A nanobody against a FeoA-like protein

The starting design is a 122-residue nanobody that sits mainly against the strands of its target, a ferrous iron transporter FeoA-like domain-containing protein from Archaeoglobales. Nothing here rests on binding measurements; all structures and outcomes are predicted.

Target sequence: MTVVPLSALREGQEGRVVAINGGRGCTARLMSMGIVPGKKIRIAGRRGGAVLVSVNGTKFVIGRGLAMKVAVDVGEQG

Starting nanobody: QVQLQESGGGLVQPGGSLRLSCAASGFTFSDYMISWVRQAPGEGREWVSDISDSGRYTYYADSVKGRFTIARDNVKNTLYLLMDSLKSDDTAVYYCARIDIDWDRPIARYYWGQGTQVTVSS

Co-folded model of the target and the binder:
């Protein structure tokens, strides 16, 4: 099990959300996008610190600050 | 003017195959991620597959994985969906969609084609 912040994933990588390490407002915002523990999340693009993610096919732009708060299990390599 | 025109739909028996096409014009096709999305009668839209701007990355909904293949030809400005092992549950109008990313907004915009009907009848 390899857990990294969402902000560290490259385009094309996917993983499962483990935790959200933010306050009430950040957590609520991420949950409204379907970003909750257990959910698969994929990086579909990046620009600067912001990431484009795909959650069950829906595309969201997540800023650097919010992306740093999302812990993602990327599994073992290979 | 941005245009996406799907074609290749039709009536097919279960277990059959179809190849859908989406012809793009009015924009630089190779700059955009494109999706296939389908809508069955009386239901909401269901995401099917994505392909990155270069075609390097492809993604599939679990319901179609292993049966459908997305591809693009950036010279001909055409998106494809090769559908194999079709089931009655695949009956829907299939849309291609250009994904517009505004990095200052949390939700991407979608520009939709007109759709092509796929009917899988037993």
């Amino acid at each position: 099990m390899t857990v990294v912040p969402l902000s560290a994933l490259r385009e094309g990588q996917e993983g499962r959300v483990v935790a959200i390490n933010g306050g009430r407002g950040c957590t609520a915002r991420l949950m409204s996008m379907g970003i909750v523990p257990g959910k698969k999340i994929r990086i579909a693009g990046r620009r600067g610190g912001a990431v484009l993610v795909s959650v069950n096919g829906t595309k969201f732009v997540i800023g650097r600050g919010l992306a740093m708060k999302v812990a993602v299990d990327v599994g073992e390599q290979g | 003017q941005v245009q996406l025109q799907e074609s290749g739909g039709g009536l097919v028996q279960p277990g059959g195959s179809l190849r859908l096409s989406c012809a793009a014009s009015g924009f630089t096709f190779s700059d955009y991620m494109i999706s296939w999305v389908r809508q069955a009668p009386g239901e909401g839209r269901e995401w099917v597959s994505d392909i990155s701007d270069s075609g390097r990355y492809t993604y599939y909904a679990d319901s179609v994985k292993g049966r459908f293949t997305i591809a693009r030809d950036n010279v001909k400005n055409t998106l494809y969906l090769l559908m194999d092992s079709l089931k009655s549950d695949d009956t829907a109008v299939y849309y291609c969609a250009r994904i517009d990313i505004d990095w200052d907004r949390p939700i991407a915009r979608y520009y939709w084609g007109q759709g092509t009907q796929v009917t899988v009848s037993s």

Numbering is sequential along each chain, with no antibody scheme. In the binder's CDR3 loop, W103 lies across target R46, R47, A50, V51, L52 and V61, while I101 meets target L52 and I107 meets target F60. Binder P106, A108 and Y110 hydrogen-bond to the target backbone at V61, K59 and G57, respectively.

In CDR2, D50 forms a salt bridge with target K59, Y57 rests on target E11 and G12, and Y59 on target G12 and R42. M33 in CDR1 touches target A44, and framework W47 touches target G57. Each candidate mutates the nanobody and is compared with the reference, the best design so far.

Binder I107 leans on target F60. What does the smaller, more polar side chain of I107T do?

Prediction: Predicted affinity rises, and this candidate becomes the reference. Threonine still touches F60, while binder A108 loses its backbone hydrogen bond to target K59. These contacts do not explain the gain.

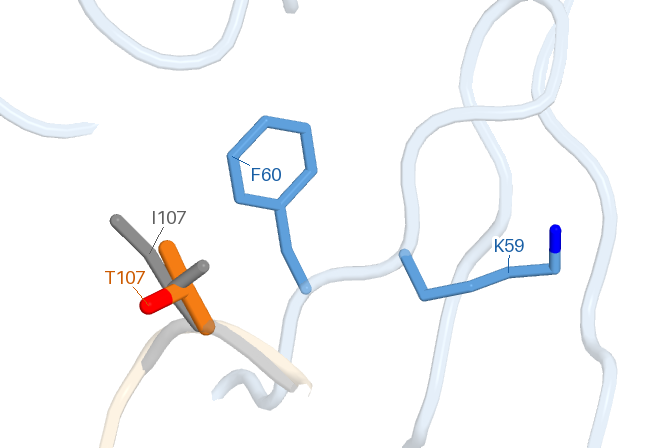
I107T beside target K59 and F60, with the old side chain gray, the new one orange and target residues blue. These views use one predicted model apiece and draw its polar contacts as dashes; the discussion ignores those that don't recur across predictions.

Binder Y110 hydrogen-bonds to the backbone of target G57. How does an acidic side chain fare here, in Y110E?

Prediction: The modelled interface deteriorates sharply, and the nanobody finds no reliable placement. Glutamate lacks both the ring and the hydrogen-bond donor of tyrosine, and either may matter.

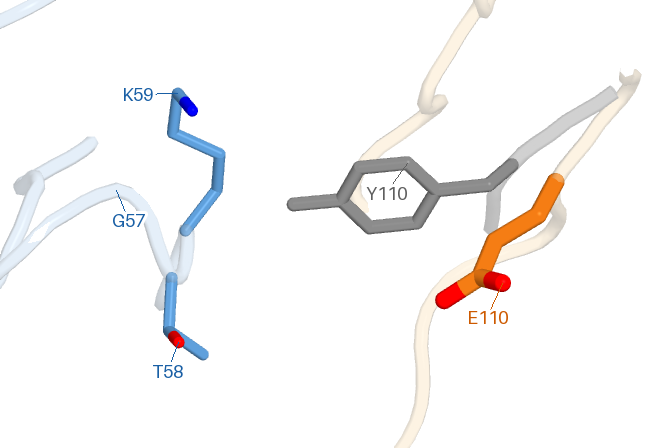
Y110E laid onto the reference pose, near target G57, T58 and K59.

Binder W103 covers the target patch running from R46 and R47 to L52 and V61. What follows when W103F shrinks the ring?

Prediction: Predicted affinity falls. Phenylalanine keeps most of the patch but no longer reaches target V51, which suggests that the broader tryptophan covers this surface better.

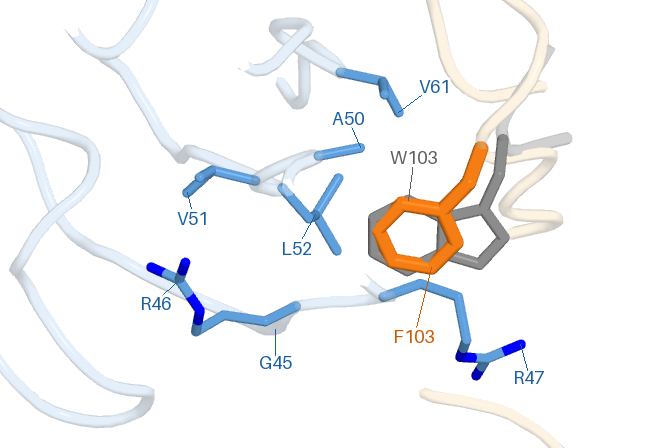
W103F against target G45, R46, R47, A50, V51, L52 and V61.

In the reference, binder D50 forms salt bridges with both R42 and K59 of the target. What if D50Q puts a neutral amide there?

Prediction: There is a steep fall in predicted affinity, with no dependable binding arrangement. Glutamine can hydrogen-bond, but it cannot offset the neighbouring positive charges, and that is probably the cost.

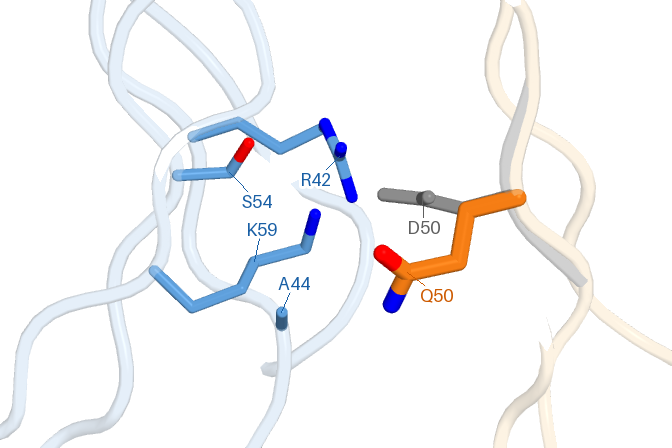
D50Q laid onto the reference pose, near target R42, A44, S54 and K59.

Binder P106 pairs its backbone with that of target V61. Does a flexible, charged residue, P106E, make a difference?

Prediction: Predicted affinity holds about level, so proline stays. Glutamate forms a salt bridge with target R29 and rests against V61, without the backbone bond. Binder M33 gains contact with target L52, and binder I99 and A108 with target K59, while binder Y57 leaves target G12. The gains and losses may simply cancel.

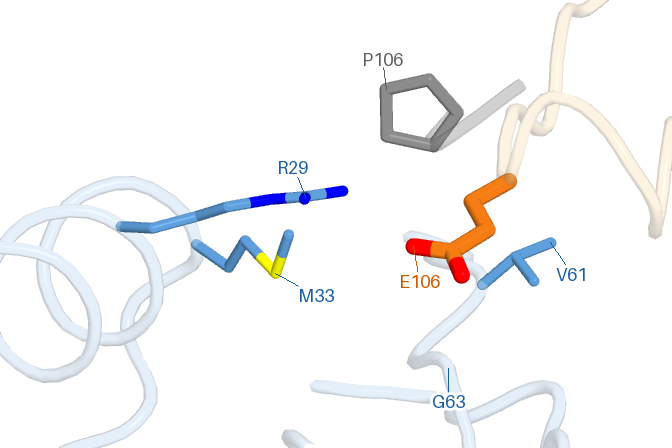
P106E with target R29, M33, V61 and G63.

Return to binder D50, paired with target R42 and K59. What comes of an aromatic ring, D50Y?

Prediction: The modelled interface deteriorates. The nanobody sits differently, with the tyrosine against target A19 and P37. Added bulk and lost charge probably disfavor the original arrangement.

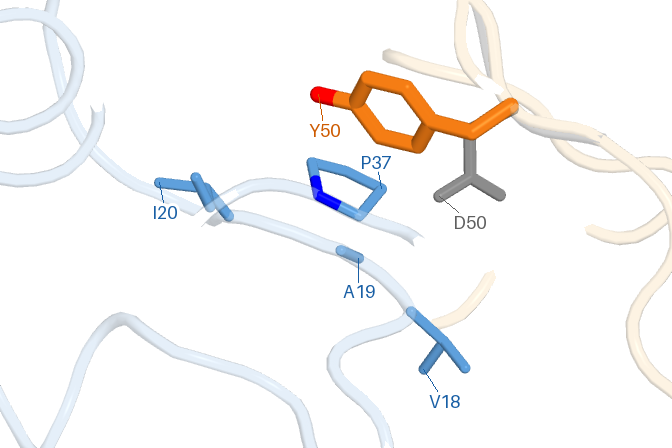
D50Y near target V18, A19, I20 and P37, with the old binder laid onto the new pose.

And what about D50E, which offers the same target residues, R42 and K59, a negative charge on a longer arm?

Prediction: Predicted affinity falls, and aspartate is retained. Both salt bridges survive and CDR3 gains contacts with K59, but binder Y57 comes off target E11 and G12. The extra length may displace CDR2, so this position seems to need short reach as well as charge.

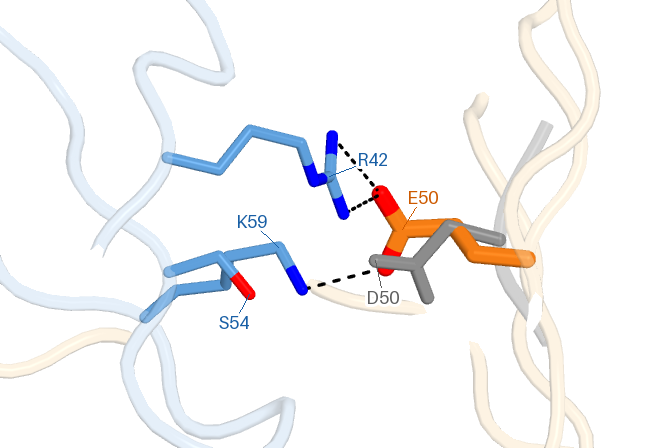
D50E beside target R42, S54 and K59.

Binder I99, in CDR3, only grazes target K59. What happens with the long, basic side chain of I99R?

Prediction: The modelled interface deteriorates badly, leaving no convincing pose. A likely reason is that arginine brings bulk and positive charge close to a lysine that is itself positive.

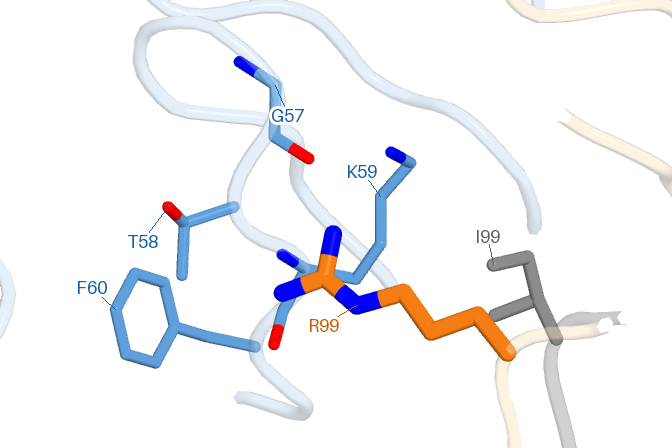
I99R laid onto the reference pose, near target G57, T58, K59 and F60.

Consider binder Y110 again, with its hydrogen bond to target G57. How does another aromatic residue perform, in Y110W?

Prediction: Predicted affinity falls a long way, and the nanobody's placement becomes uncertain. Since glutamate also fails here, the site may need tyrosine's particular combination of ring size and hydroxyl.

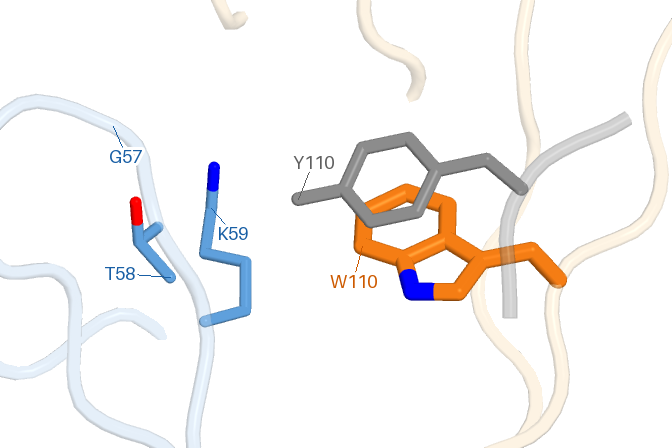
Y110W with target G57, T58 and K59.

Binder S35, in CDR1, is just within reach of target K59. What does the much larger side chain of S35Y bring?

Prediction: The modelled interface deteriorates severely, and no well-defined complex emerges. There is probably too little room for a ring so close to where the nanobody receives K59.

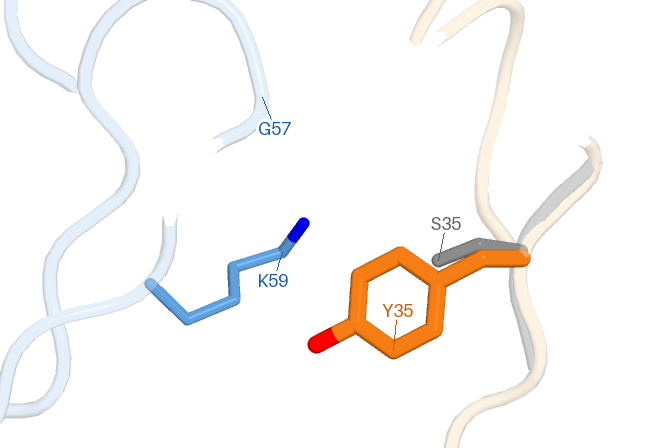
S35Y laid onto the reference pose, near target G57 and K59.

Binder P106 still has its backbone bond to target V61. What if the replacement is hydrophobic, as in P106L?

Prediction: The modelled interface improves, and P106L joins I107T in the reference. In place of the backbone bond, leucine settles against target V61 and G63. Binder I99 and Y110 now press on target K59, and Y110 also hydrogen-bonds to its backbone. Leucine may suit this uncharged spot better than proline or glutamate, helping to seat the rest of the loop.

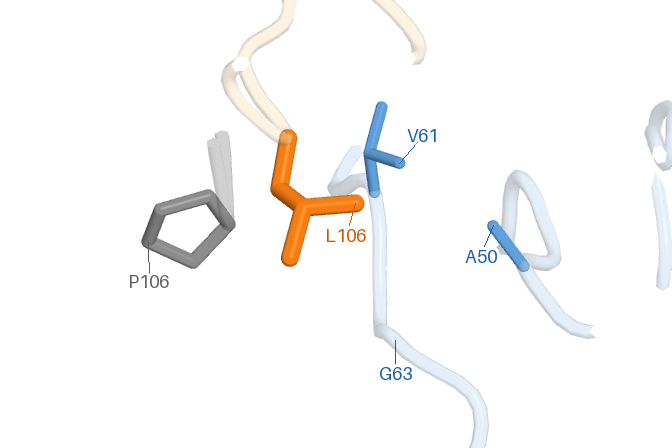
P106L near target A50, V61 and G63, with the old binder laid onto the new pose.

Binder M33 now touches target A44, L52 and K59. Where does the shorter, branched side chain of M33L leave the design?

Prediction: Predicted affinity is essentially unchanged, and methionine stays. Leucine keeps only the K59 contact, so methionine's reach to A44 and L52 appears to contribute little.

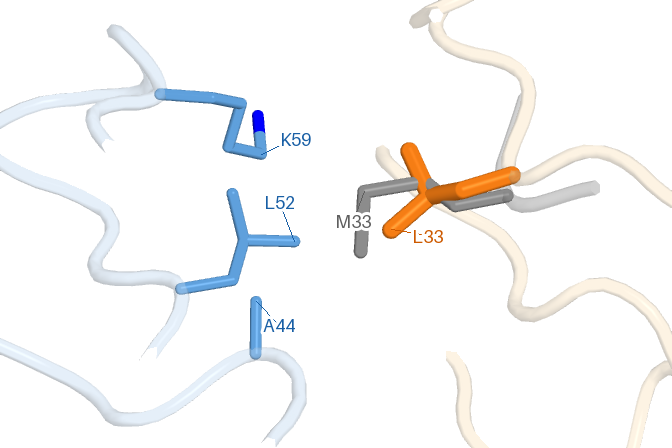
Binder M33L beside target A44, L52 and K59.

Binder Y59 lies against target R42. What is the effect of a smaller, more polar ring, Y59H?

Prediction: The modelled interface is about as good as before, and the mutation is not carried forward. Histidine stays against R42 and adds a hydrogen bond to it, while binder W47 picks up target N56. A new hydrogen bond may gain little when it replaces bonds to water.

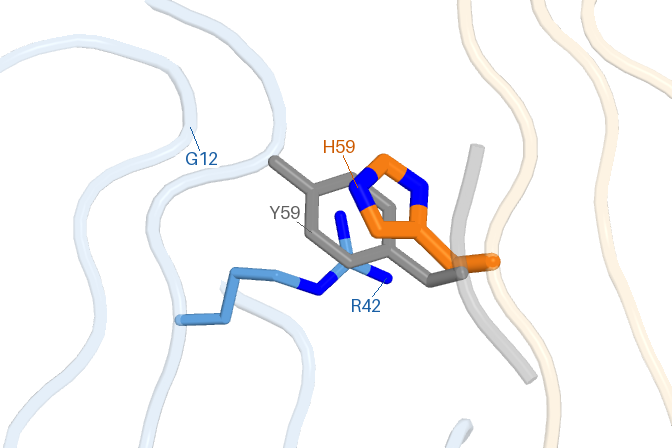
Y59H beside target G12 and R42.

Binder L106 rests on target V61 and G63. How does a larger hydrophobic side chain, L106F, compare?

Prediction: Predicted affinity falls, so leucine remains. Phenylalanine keeps those neighbours and also reaches target A50, so lost contact is not the explanation. Perhaps the rigid ring fits less comfortably than a branched chain.

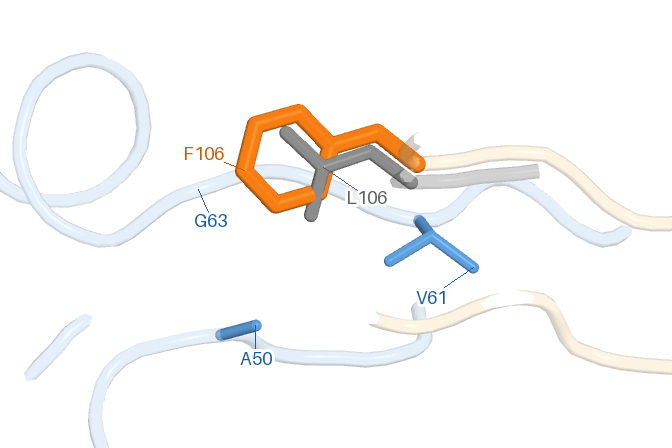
L106F against target A50, V61 and G63.

Binder I99 now sits against target K59. What happens when I99P puts proline there?

Prediction: The modelled interface deteriorates. Proline makes no lasting contact with the target. Losing the nonpolar support for K59 is a plausible cause, and proline may also constrain the base of CDR3 unfavorably.

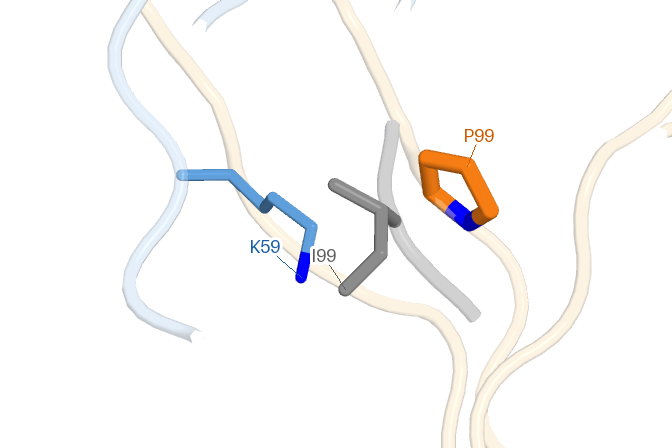
I99P near target K59.

Binder I101 touches target L52. What does trimming a methyl group, I101V, do?

Prediction: Predicted affinity rises, and the reference takes on I101V. Valine keeps the L52 contact, and elsewhere binder D62 forms a salt bridge with target K40. The smaller residue may let the nanobody settle differently, although its own contacts show no clear cause.

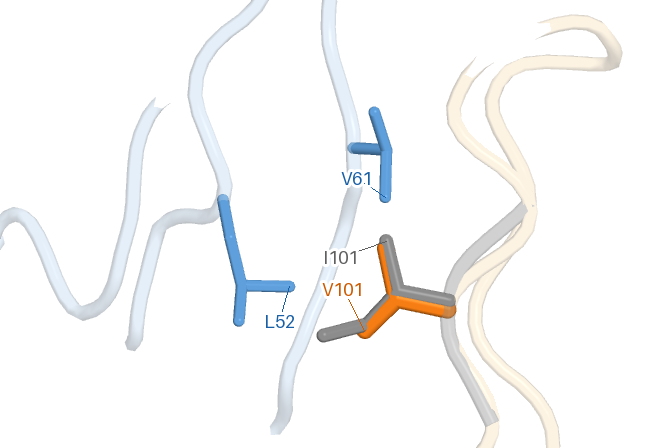
I101V beside target L52 and V61.

Binder I99 still contacts target K59. Does it matter if I99L keeps the size but moves the branch?

Prediction: The modelled interface improves, and I99L is kept. Leucine reaches target L52 as well as K59, and binder Y57 gains target E11 and G12. In exchange, binder Y59 leaves target G12, binder W103 leaves target G45, and binder Y110 loses its bond to target G57. Binder K65 also approaches the like-charged target K40. Leucine's shape probably lets it span L52 and K59, without arginine's charge or proline's constraint.

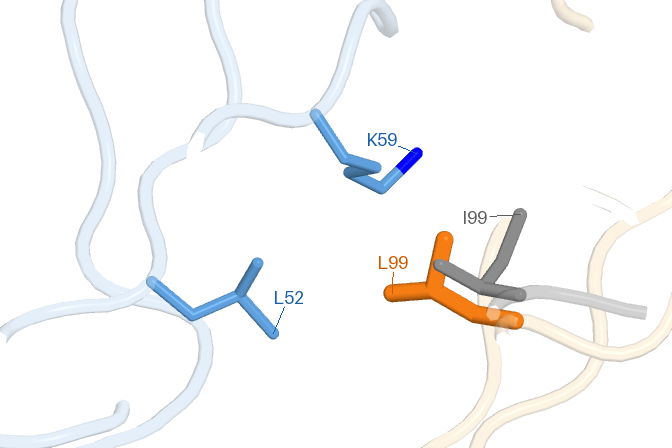
I99L beside target L52 and K59.

The best design of the series carries I99L, I101V, P106L and I107T. Its predicted affinity is far above that of the start, and its interface is modelled with confidence.

Final nanobody: QVQLQESGGGLVQPGGSLRLSCAASGFTFSDYMISWVRQAPGEGREWVSDISDSGRYTYYADSVKGRFTIARDNVKNTLYLLMDSLKSDDTAVYYCARLDVDWDRLTARYYWGQGTQVTVSS

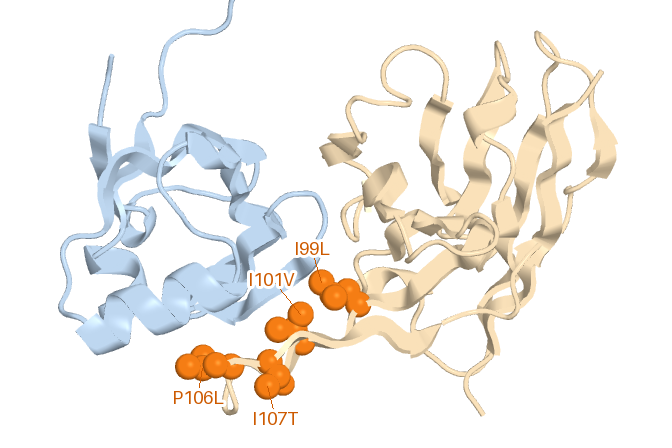
The final complex, with the target pale blue, the binder pale orange and side chains that differ from the start as orange spheres.

What, then, does this target want from a binder? The predictions favor a close fit around target K59. Binder position 50 is best as aspartate, a short acid that pairs with target R42 and K59. Position 99 favors leucine, spanning target L52 and K59. Position 110 favors tyrosine, which ends up hydrogen-bonded to K59, so its earlier bond to target G57 appears dispensable.

On the neighbouring patch around target L52 and V61, the predictions favor hydrophobic side chains of particular sizes: a broad tryptophan at binder 103, a small valine at 101 and leucine at 106. Threonine is preferred to isoleucine at 107, for no evident reason. Binder positions 33 and 59 are more forgiving, accepting leucine and histidine respectively.

The changes to avoid, by these predictions, are removing or lengthening the acid at binder 50, putting arginine or proline at 99, adding bulk at 35, exchanging tyrosine 110 for glutamate or tryptophan, and using phenylalanine at 103 or 106. Extra contacts alone are a poor guide, since D50E, Y59H and L106F all add some without raising predicted affinity.